Scientist: The target is a putative minor capsid protein from Niallia: MVKVKPIPKKVLPHSIEYERYSGEGRNGPTYDMAITVNNVRIEPTSEKVVDSNGEQIQLKSKLFIDAVNSAPTVHLKEKSIVHFNGNDYYIQSVAPFYANSSMVHHWELRLI

The starting minibinder is: MSELEKKHKPLDEEVTREFERKIEEAKRRFEESDDLEKAVIEGFEEIERYLKEVEKRPVSKKTIEIFQMKAIKLMSVYLKQLAKEMAQ

Predicted starting complex, target first:
């Protein structure tokens, strides 16, 4: 049996505050209570994405979350808010990555 | 701030070349190592140690931003190598 190791905690030195998008309210979007997620990695990027209007949007950061070593496990959802070092980011996309199983090994998130 | 950055331009170029060498060395270790977990831990520890030393010097903010972007690319190299091991 080939065992795929989780992303080591030493590579995941950051903690974030995560607010899951819960829907649209009267005064704009609403969010669940903030949760601290430990052992993640957030780093700036110069990557660009194209929105539905064909316009390029500059990503601010990428966020890596490991299914085993990042804690607690949270339901990751687009439009949710990530707080880190006094900055606020919105999740533009959530990409699950699988190993030799149906279980997610880690997630890569694009932040704007 | 611009005049200070101009006076430190040779330092910025030197530390950038050093950082690039460290990044390339880490990439090679990730790609060639028979113990990927150890290679990635040691590689990121070396990069982090170097960044802490550079932060003590009068290096421009733009150079620090470049270093941060290069570090994200190292993570991509690691994850690509990990995916190859997952496929086997």
């Amino acid at each position: 049996m080939v065992k795929v190791k989780p992303i080591p905690k030493k590579v995941l030195p950051h903690s974030i505050e995560y607010e899951r998008y819960s829907g649209e309210g009267r005064n704009g979007p609403t969010y669940d209570m903030a949760i601290t997620v430990n052992n993640v990695r957030i780093e700036p990027t110069s990557e660009k994405v194209v929105d539905s209007n064909g316009e390029q949007i500059q990503l601010k950061s990428k966020l890596f979350i490991d299914a085993v070593n990042s804690a607690p496990t949270v339901h990751l959802k687009e439009k949710s808010i990530v707080h880190f070092n006094g900055n606020d980011y919105y999740i533009q996309s959530v990409a699950p990555f699988y190993a030799n199983s149906s279980m997610v090994h880690h997630w890569e998130l694009r932040l704007i | 701030m611009s005049e200070l950055e101009k006076k430190h331009k040779p330092l910025d170029e030197e530390v950038t070349r050093e950082f690039e060498r460290k990044i390339e060395e880490a990439k090679r270790r990730f790609e060639e190592s028979d113990d990927l977990e150890k290679a990635v831990i040691e590689g990121f520890e070396e990069i982090e140690r170097y960044l802490k030393e550079v932060e003590k010097r009068p290096v421009s903010k733009k150079t620090i931003e470049i270093f941060q972007m290069k570090a994200i690319k190292l993570m991509s190299v690691y994850l690509k190598q990990l995916a190859k091991e997952m496929a086997q």

Colleague: Every structure and outcome here is computed from a model of the interface, not measured.

Scientist: What happens with binder edits E37K, Q68H, M69E and A87S?

Colleague: Computed binding drops sharply, and no reliable pose emerges. Binder Glu37 forms a salt bridge with the target's Lys5, so a lysine there may bring repulsion, though any of the four edits could contribute.

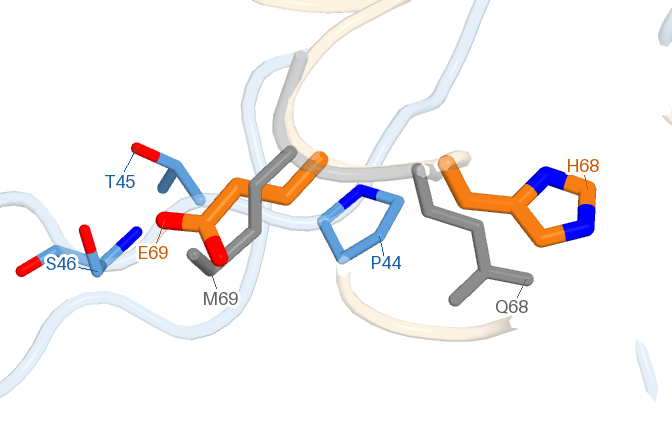
M69E and Q68H overlaid on the baseline pose near target Pro44, Thr45 and Ser46, with old side chains gray, new ones orange and target residues blue. In every panel, a dashed line is a polar contact in that particular model; some don't hold up in repeat predictions, and the text doesn't count them.

Scientist: And F44M, I72V, L79K and A87L?

Colleague: They come out far behind in the prediction, with placement uncertain. In the baseline, binder Phe44 rests against target Val11 and Arg41, and binder Leu79 against target Phe64 and His106. A charged lysine probably suits that aromatic patch poorly.

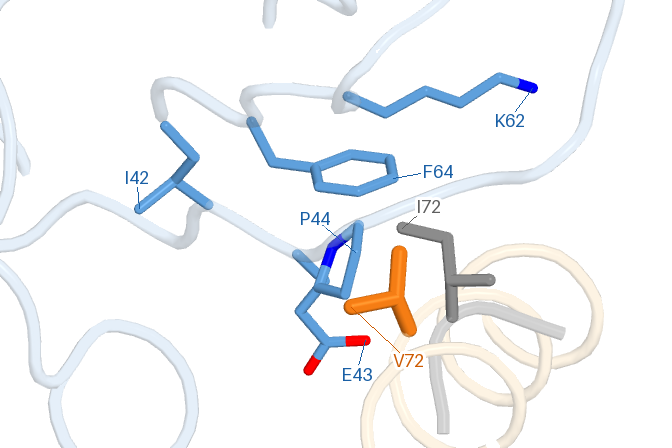
I72V overlaid on the baseline pose near target Glu43, Pro44 and Phe64.

Scientist: What about V40G, I41W, A71F and I72E?

Colleague: The set is computed to be unfavorable, without a dependable pose. Glycine removes the side chain meeting the target's Pro8 and Val11, while glutamate at 72 could repel the target's Glu43.

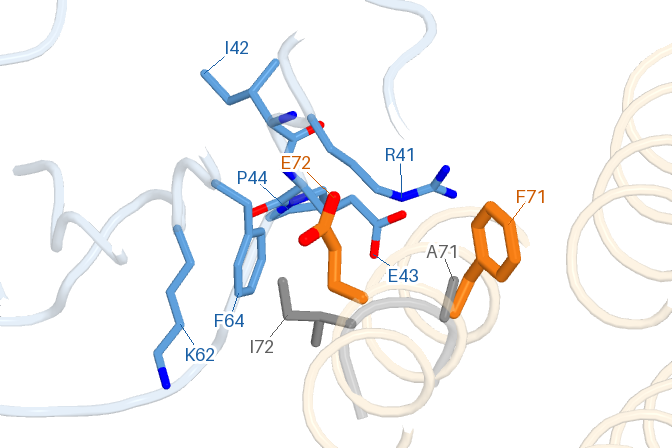
I72E and A71F overlaid on the baseline pose near target Arg41, Glu43 and Phe64.

Scientist: How do E45W, Q68E, L82F and A87V fare?

Colleague: The modelled interface deteriorates badly, leaving no trustworthy pose. Of the replaced residues, only binder Leu82 has a firm contact, with target Val4. The larger rings may fit poorly, but the cause is unresolved.

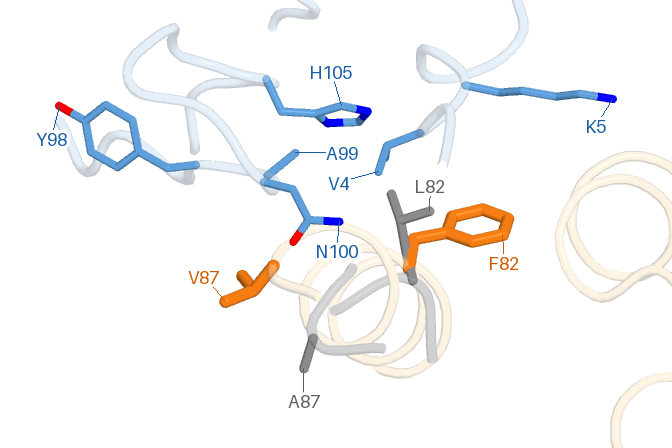
L82F and A87V overlaid on the baseline pose near target Val4, Ala99 and His105.

Scientist: Suppose the edits are E37Q, I41V, F44S and E45Y.

Colleague: That design is predicted to bind far more weakly and has no settled position. It gives up the charge pairing with target Lys5 and shrinks two hydrophobic side chains that cover target Pro8 and Val11, all plausible costs. The starting design remains the baseline.

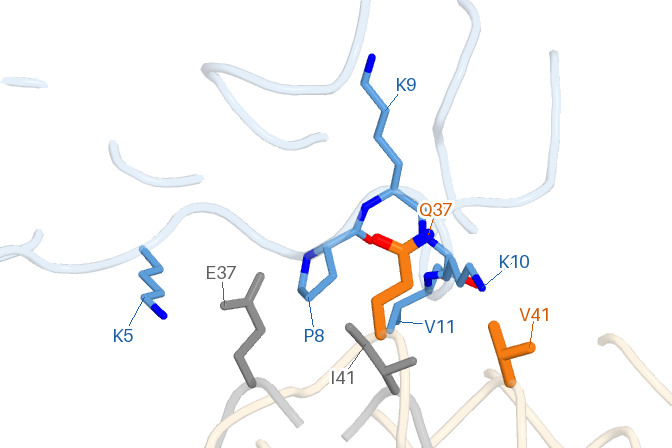
E37Q and I41V overlaid on the baseline pose near target Lys5, Pro8 and Val11.

Scientist: What do I72G and E85Q do?

Colleague: Computed binding rises greatly, and this becomes the baseline. In the binder's third helix, Ile72 presses against target Glu43, whereas glycine only grazes it. Gln85 now brushes target Val4, and binder Met75 loses target Ile7. Removing a greasy side chain beside a charge may help the helix settle, but the edits share the credit.

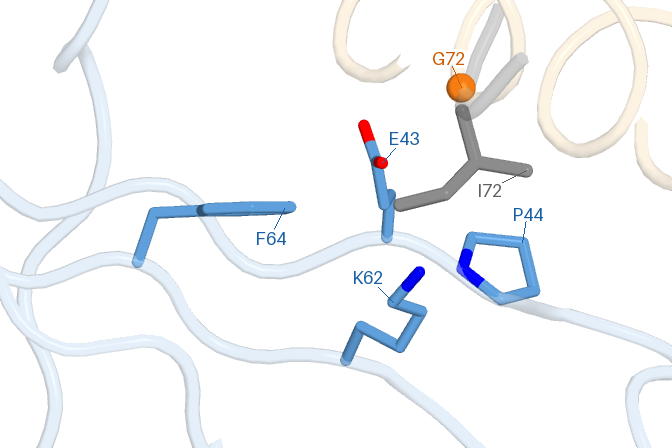
I72G near target Glu43, Pro44, Lys62 and Phe64.

Scientist: And I41E with A83H?

Colleague: The pair comes out behind in the prediction. Binder Ile41, in the second helix, meets target Pro8 and Lys10; glutamate keeps only Pro8. Binder His83 finds no steady partner, and Leu79 loses target His106. Those losses may outweigh new packing between binder Glu45 and target Lys10.

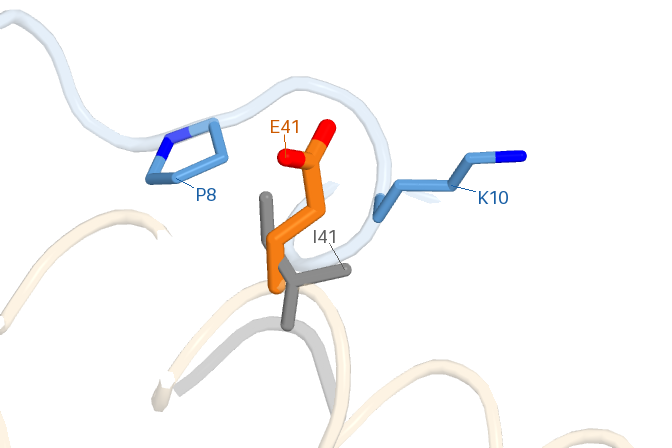
I41E beside target Pro8 and Lys10.

Scientist: What comes of E37D, V40A, F44M and E45M?

Colleague: They are computed to be strongly unfavorable, with no reliable pose. Methionine at 45 cannot keep the baseline's salt bridge to target Lys10, and the ring against target Val11 and Arg41 is gone. Either might matter.

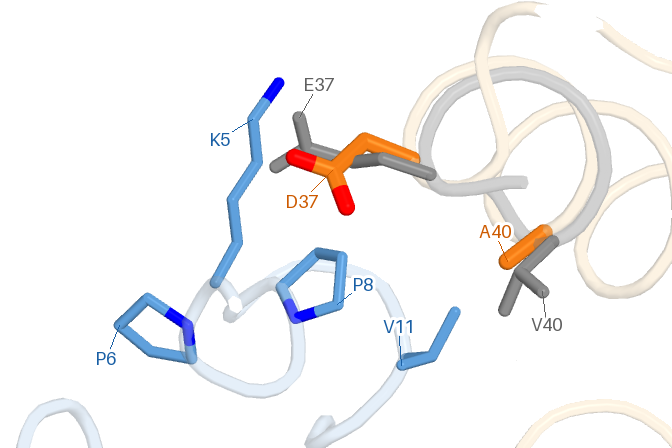
E37D and V40A near target Lys5, Pro8 and Val11.

Scientist: What about I41E with A71E?

Colleague: Computed binding goes down. Binder Glu41 keeps both of isoleucine's partners, and Glu71 forms a salt bridge to target Arg41 where alanine had no steady contact. Binder Leu79 again loses target His106, so a new charge pair does not guarantee a gain.

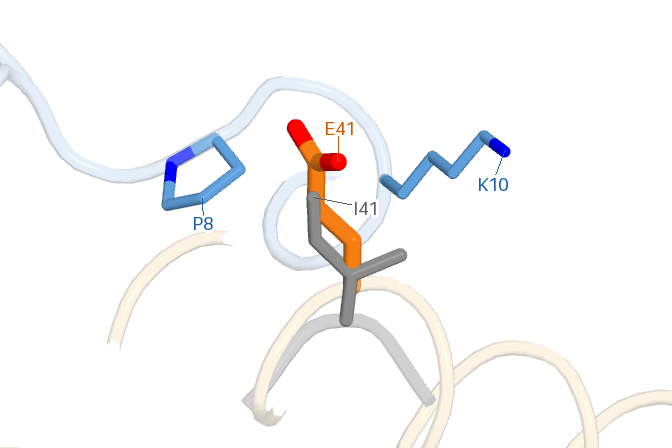
I41E next to target Pro8 and Lys10.

Scientist: And A71E with A83H?

Colleague: The prediction is essentially unchanged, so the baseline stays. Binder Glu71 pairs with target Arg41, and His83 now lies against target Phe97 and hydrogen-bonds to target Glu108. Binder Leu82 trades target Val4 for His105, while Leu79 loses target His106. Gains and losses may cancel.

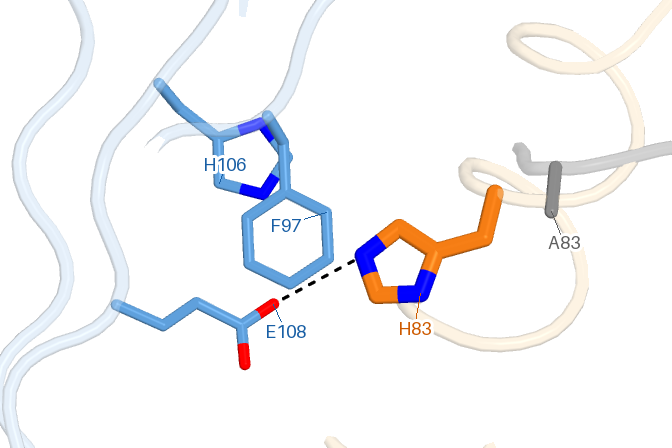
A83H near target Phe97, His106 and Glu108.

Scientist: How about G72L, L79H and M86I?

Colleague: The modelled interface deteriorates severely, and the pose becomes uncertain. Bulk returns beside target Glu43, and a more polar residue faces target Phe64. Branched isoleucine may also lack the reach of binder Met86, which spans target Val4, Phe97, Tyr98 and Ala99.

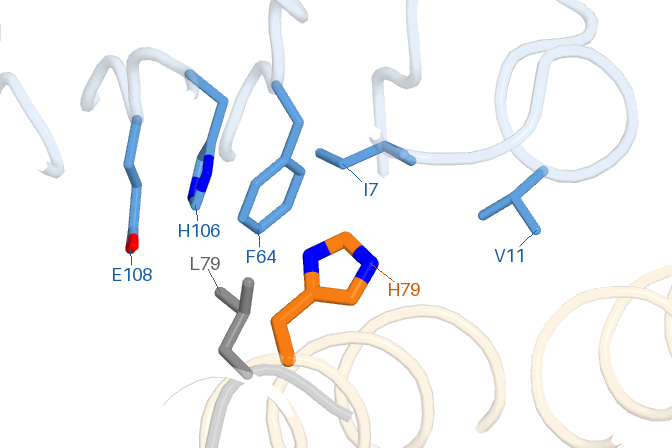
L79H overlaid on the baseline pose near target Phe64, His106 and Glu108.

Scientist: What happens with I41E, E55D, A71E and A83H together?

Colleague: This design is predicted to bind more tightly and becomes the baseline. Binder Glu71 pairs with target Arg41, His83 engages target Phe97 and Glu108, and Leu79 shifts from target His106 to Glu108. Binder Glu41 keeps only target Pro8, and Asp55 has no steady contact. No pair among I41E, A71E and A83H helps by itself, so the gain may need all three or involve Asp55; the contacts do not settle it.

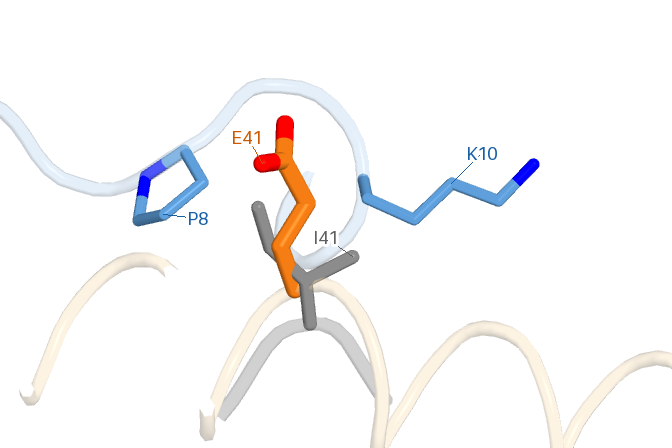
I41E with target Pro8 and Lys10.

Scientist: And I23V with K38E?

Colleague: Computed binding holds about level, and neither edit is kept. Neither position touches the target steadily before or after, although binder Met69 loses its contact with target Pro44.

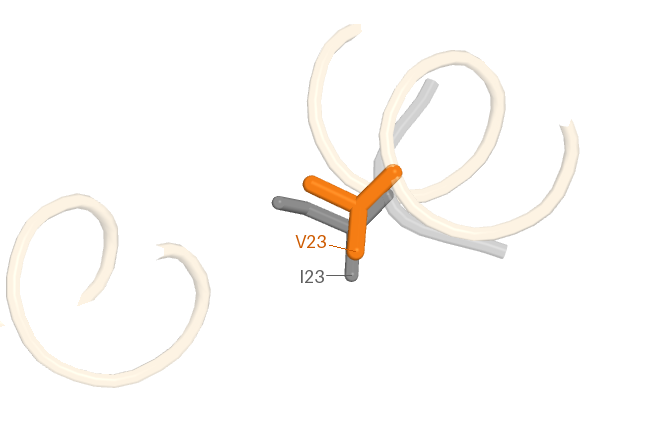
I23V, with no target residue close enough to draw.

Scientist: What about E45Q, Q68E, L79G and Q85K?

Colleague: They come out behind in the prediction. Binder Gln45 still meets target Lys10, Glu68 sits closer against target Pro44, and Lys85 skims the start of the target chain. Glycine at 79, however, loses leucine's packing against target Phe64 and Glu108, the likeliest cost.

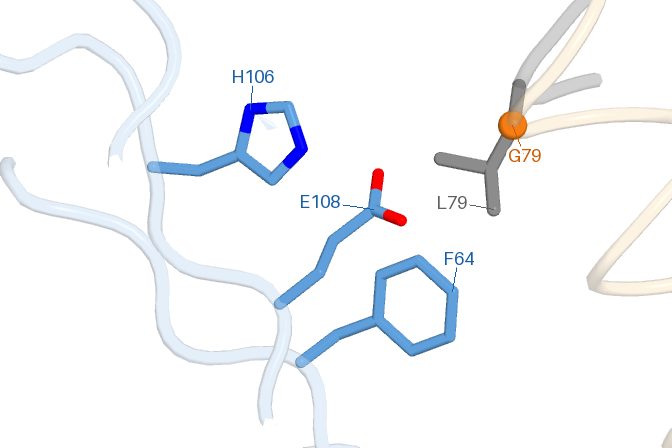
L79G near target Phe64, His106 and Glu108.

Scientist: How do E37D and F44L fare?

Colleague: Computed binding falls steeply. Binder Asp37 loses target Pro8 but hydrogen-bonds to the backbone of target Lys5. Leu44 only grazes target Lys10 and Val11, where phenylalanine lay against Val11 and Arg41. Binder Glu41 and Glu45 also lose contacts, suggesting that the ring helps seat the second helix.

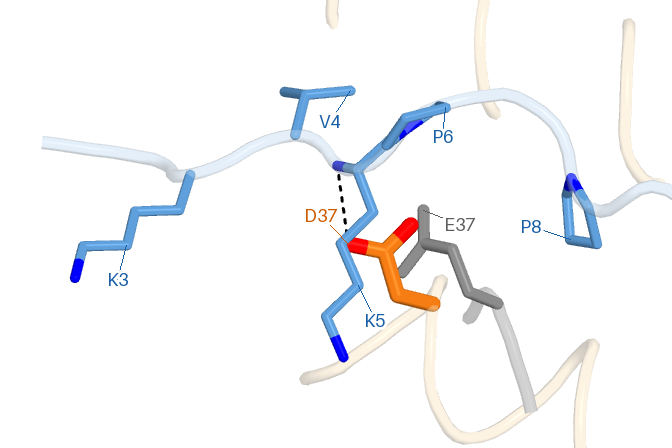
E37D near target Val4, Lys5 and Pro8.

Scientist: And E45S, M69F, L79T and L82Q?

Colleague: The prediction puts them far behind, with no dependable pose. All four replace contacting residues. Swapping the leucines that meet target Phe64 and His105 for polar side chains probably weakens the hydrophobic face.

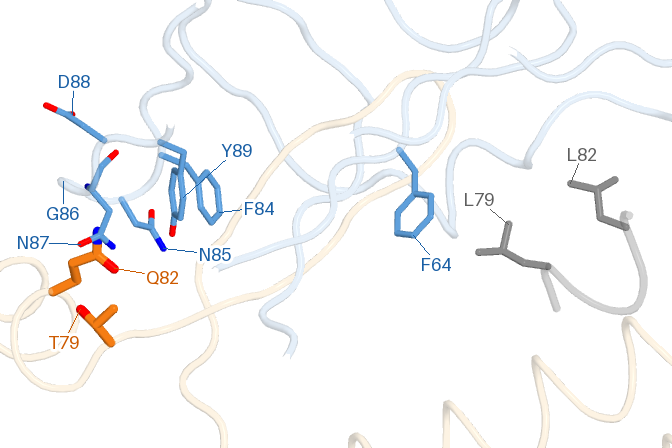
L82Q and L79T overlaid on the baseline pose, with target Phe64, Phe84 and Tyr89.

Scientist: What do E37D, L51K and A87S do?

Colleague: The modelled interface improves, and all three are kept. Binder Asp37 retains target Lys5 but not Pro8, while Lys51 and Ser87 make no steady contact. Binder Tyr78 gains target Val11, and Glu71 loses its salt bridge. These contacts do not clearly explain the gain, but aspartate is tolerated here, pointing toward F44L as the problem in the earlier pair.

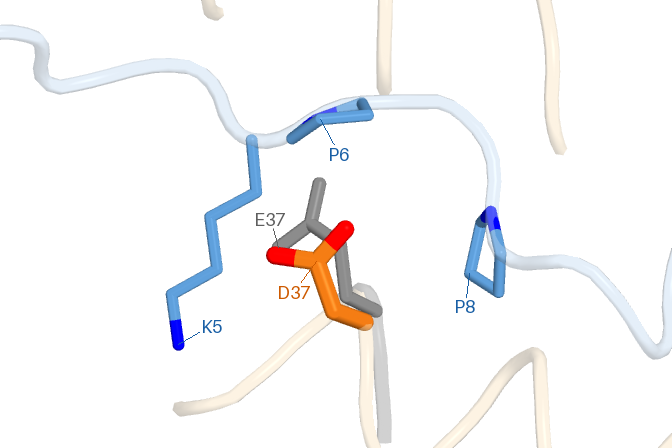
E37D near target Lys5, Pro6 and Pro8.

Scientist: Which design is best overall?

Colleague: That one, with a confidently modelled interface and predicted binding far above the start. It carries E37D, I41E, L51K, E55D, A71E, I72G, A83H, E85Q and A87S: MSELEKKHKPLDEEVTREFERKIEEAKRRFEESDDLDKAVEEGFEEIERYKKEVDKRPVSKKTIEIFQMKEGKLMSVYLKQLHKQMSQ

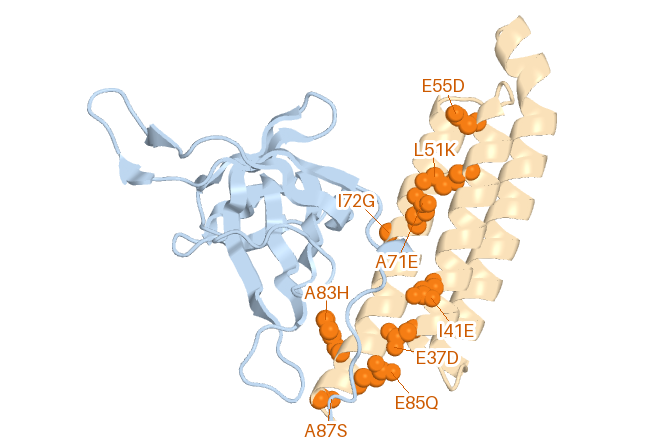
The final complex, target pale blue and binder pale orange, with side chains that differ from the start as orange spheres.

Scientist: So what does this target want from a binder?

Colleague: The predictions favor a hydrophobic face across two helices. Binder Phe44 covers target Val11 and Arg41, Met75 reaches those and Phe64, and Tyr78 meets target Ile7 and Val11. Binder Leu79 rests on target Phe64, Leu82 on target His105, and flexible Met86 spans target Val4, Phe97 to Ala99, His105 and His106.

Around that face, they favor an acidic residue at binder position 37 near target Lys5, glycine at 72, and histidine at 83 beside target Phe97 and Glu108. Glutamates at 41 and 71 pay off only in combination with other edits. The predictions argue against replacing binder Phe44, making position 79 polar or tiny, and restoring bulk at 72. Since every step combines edits, these preferences for individual positions remain inferences.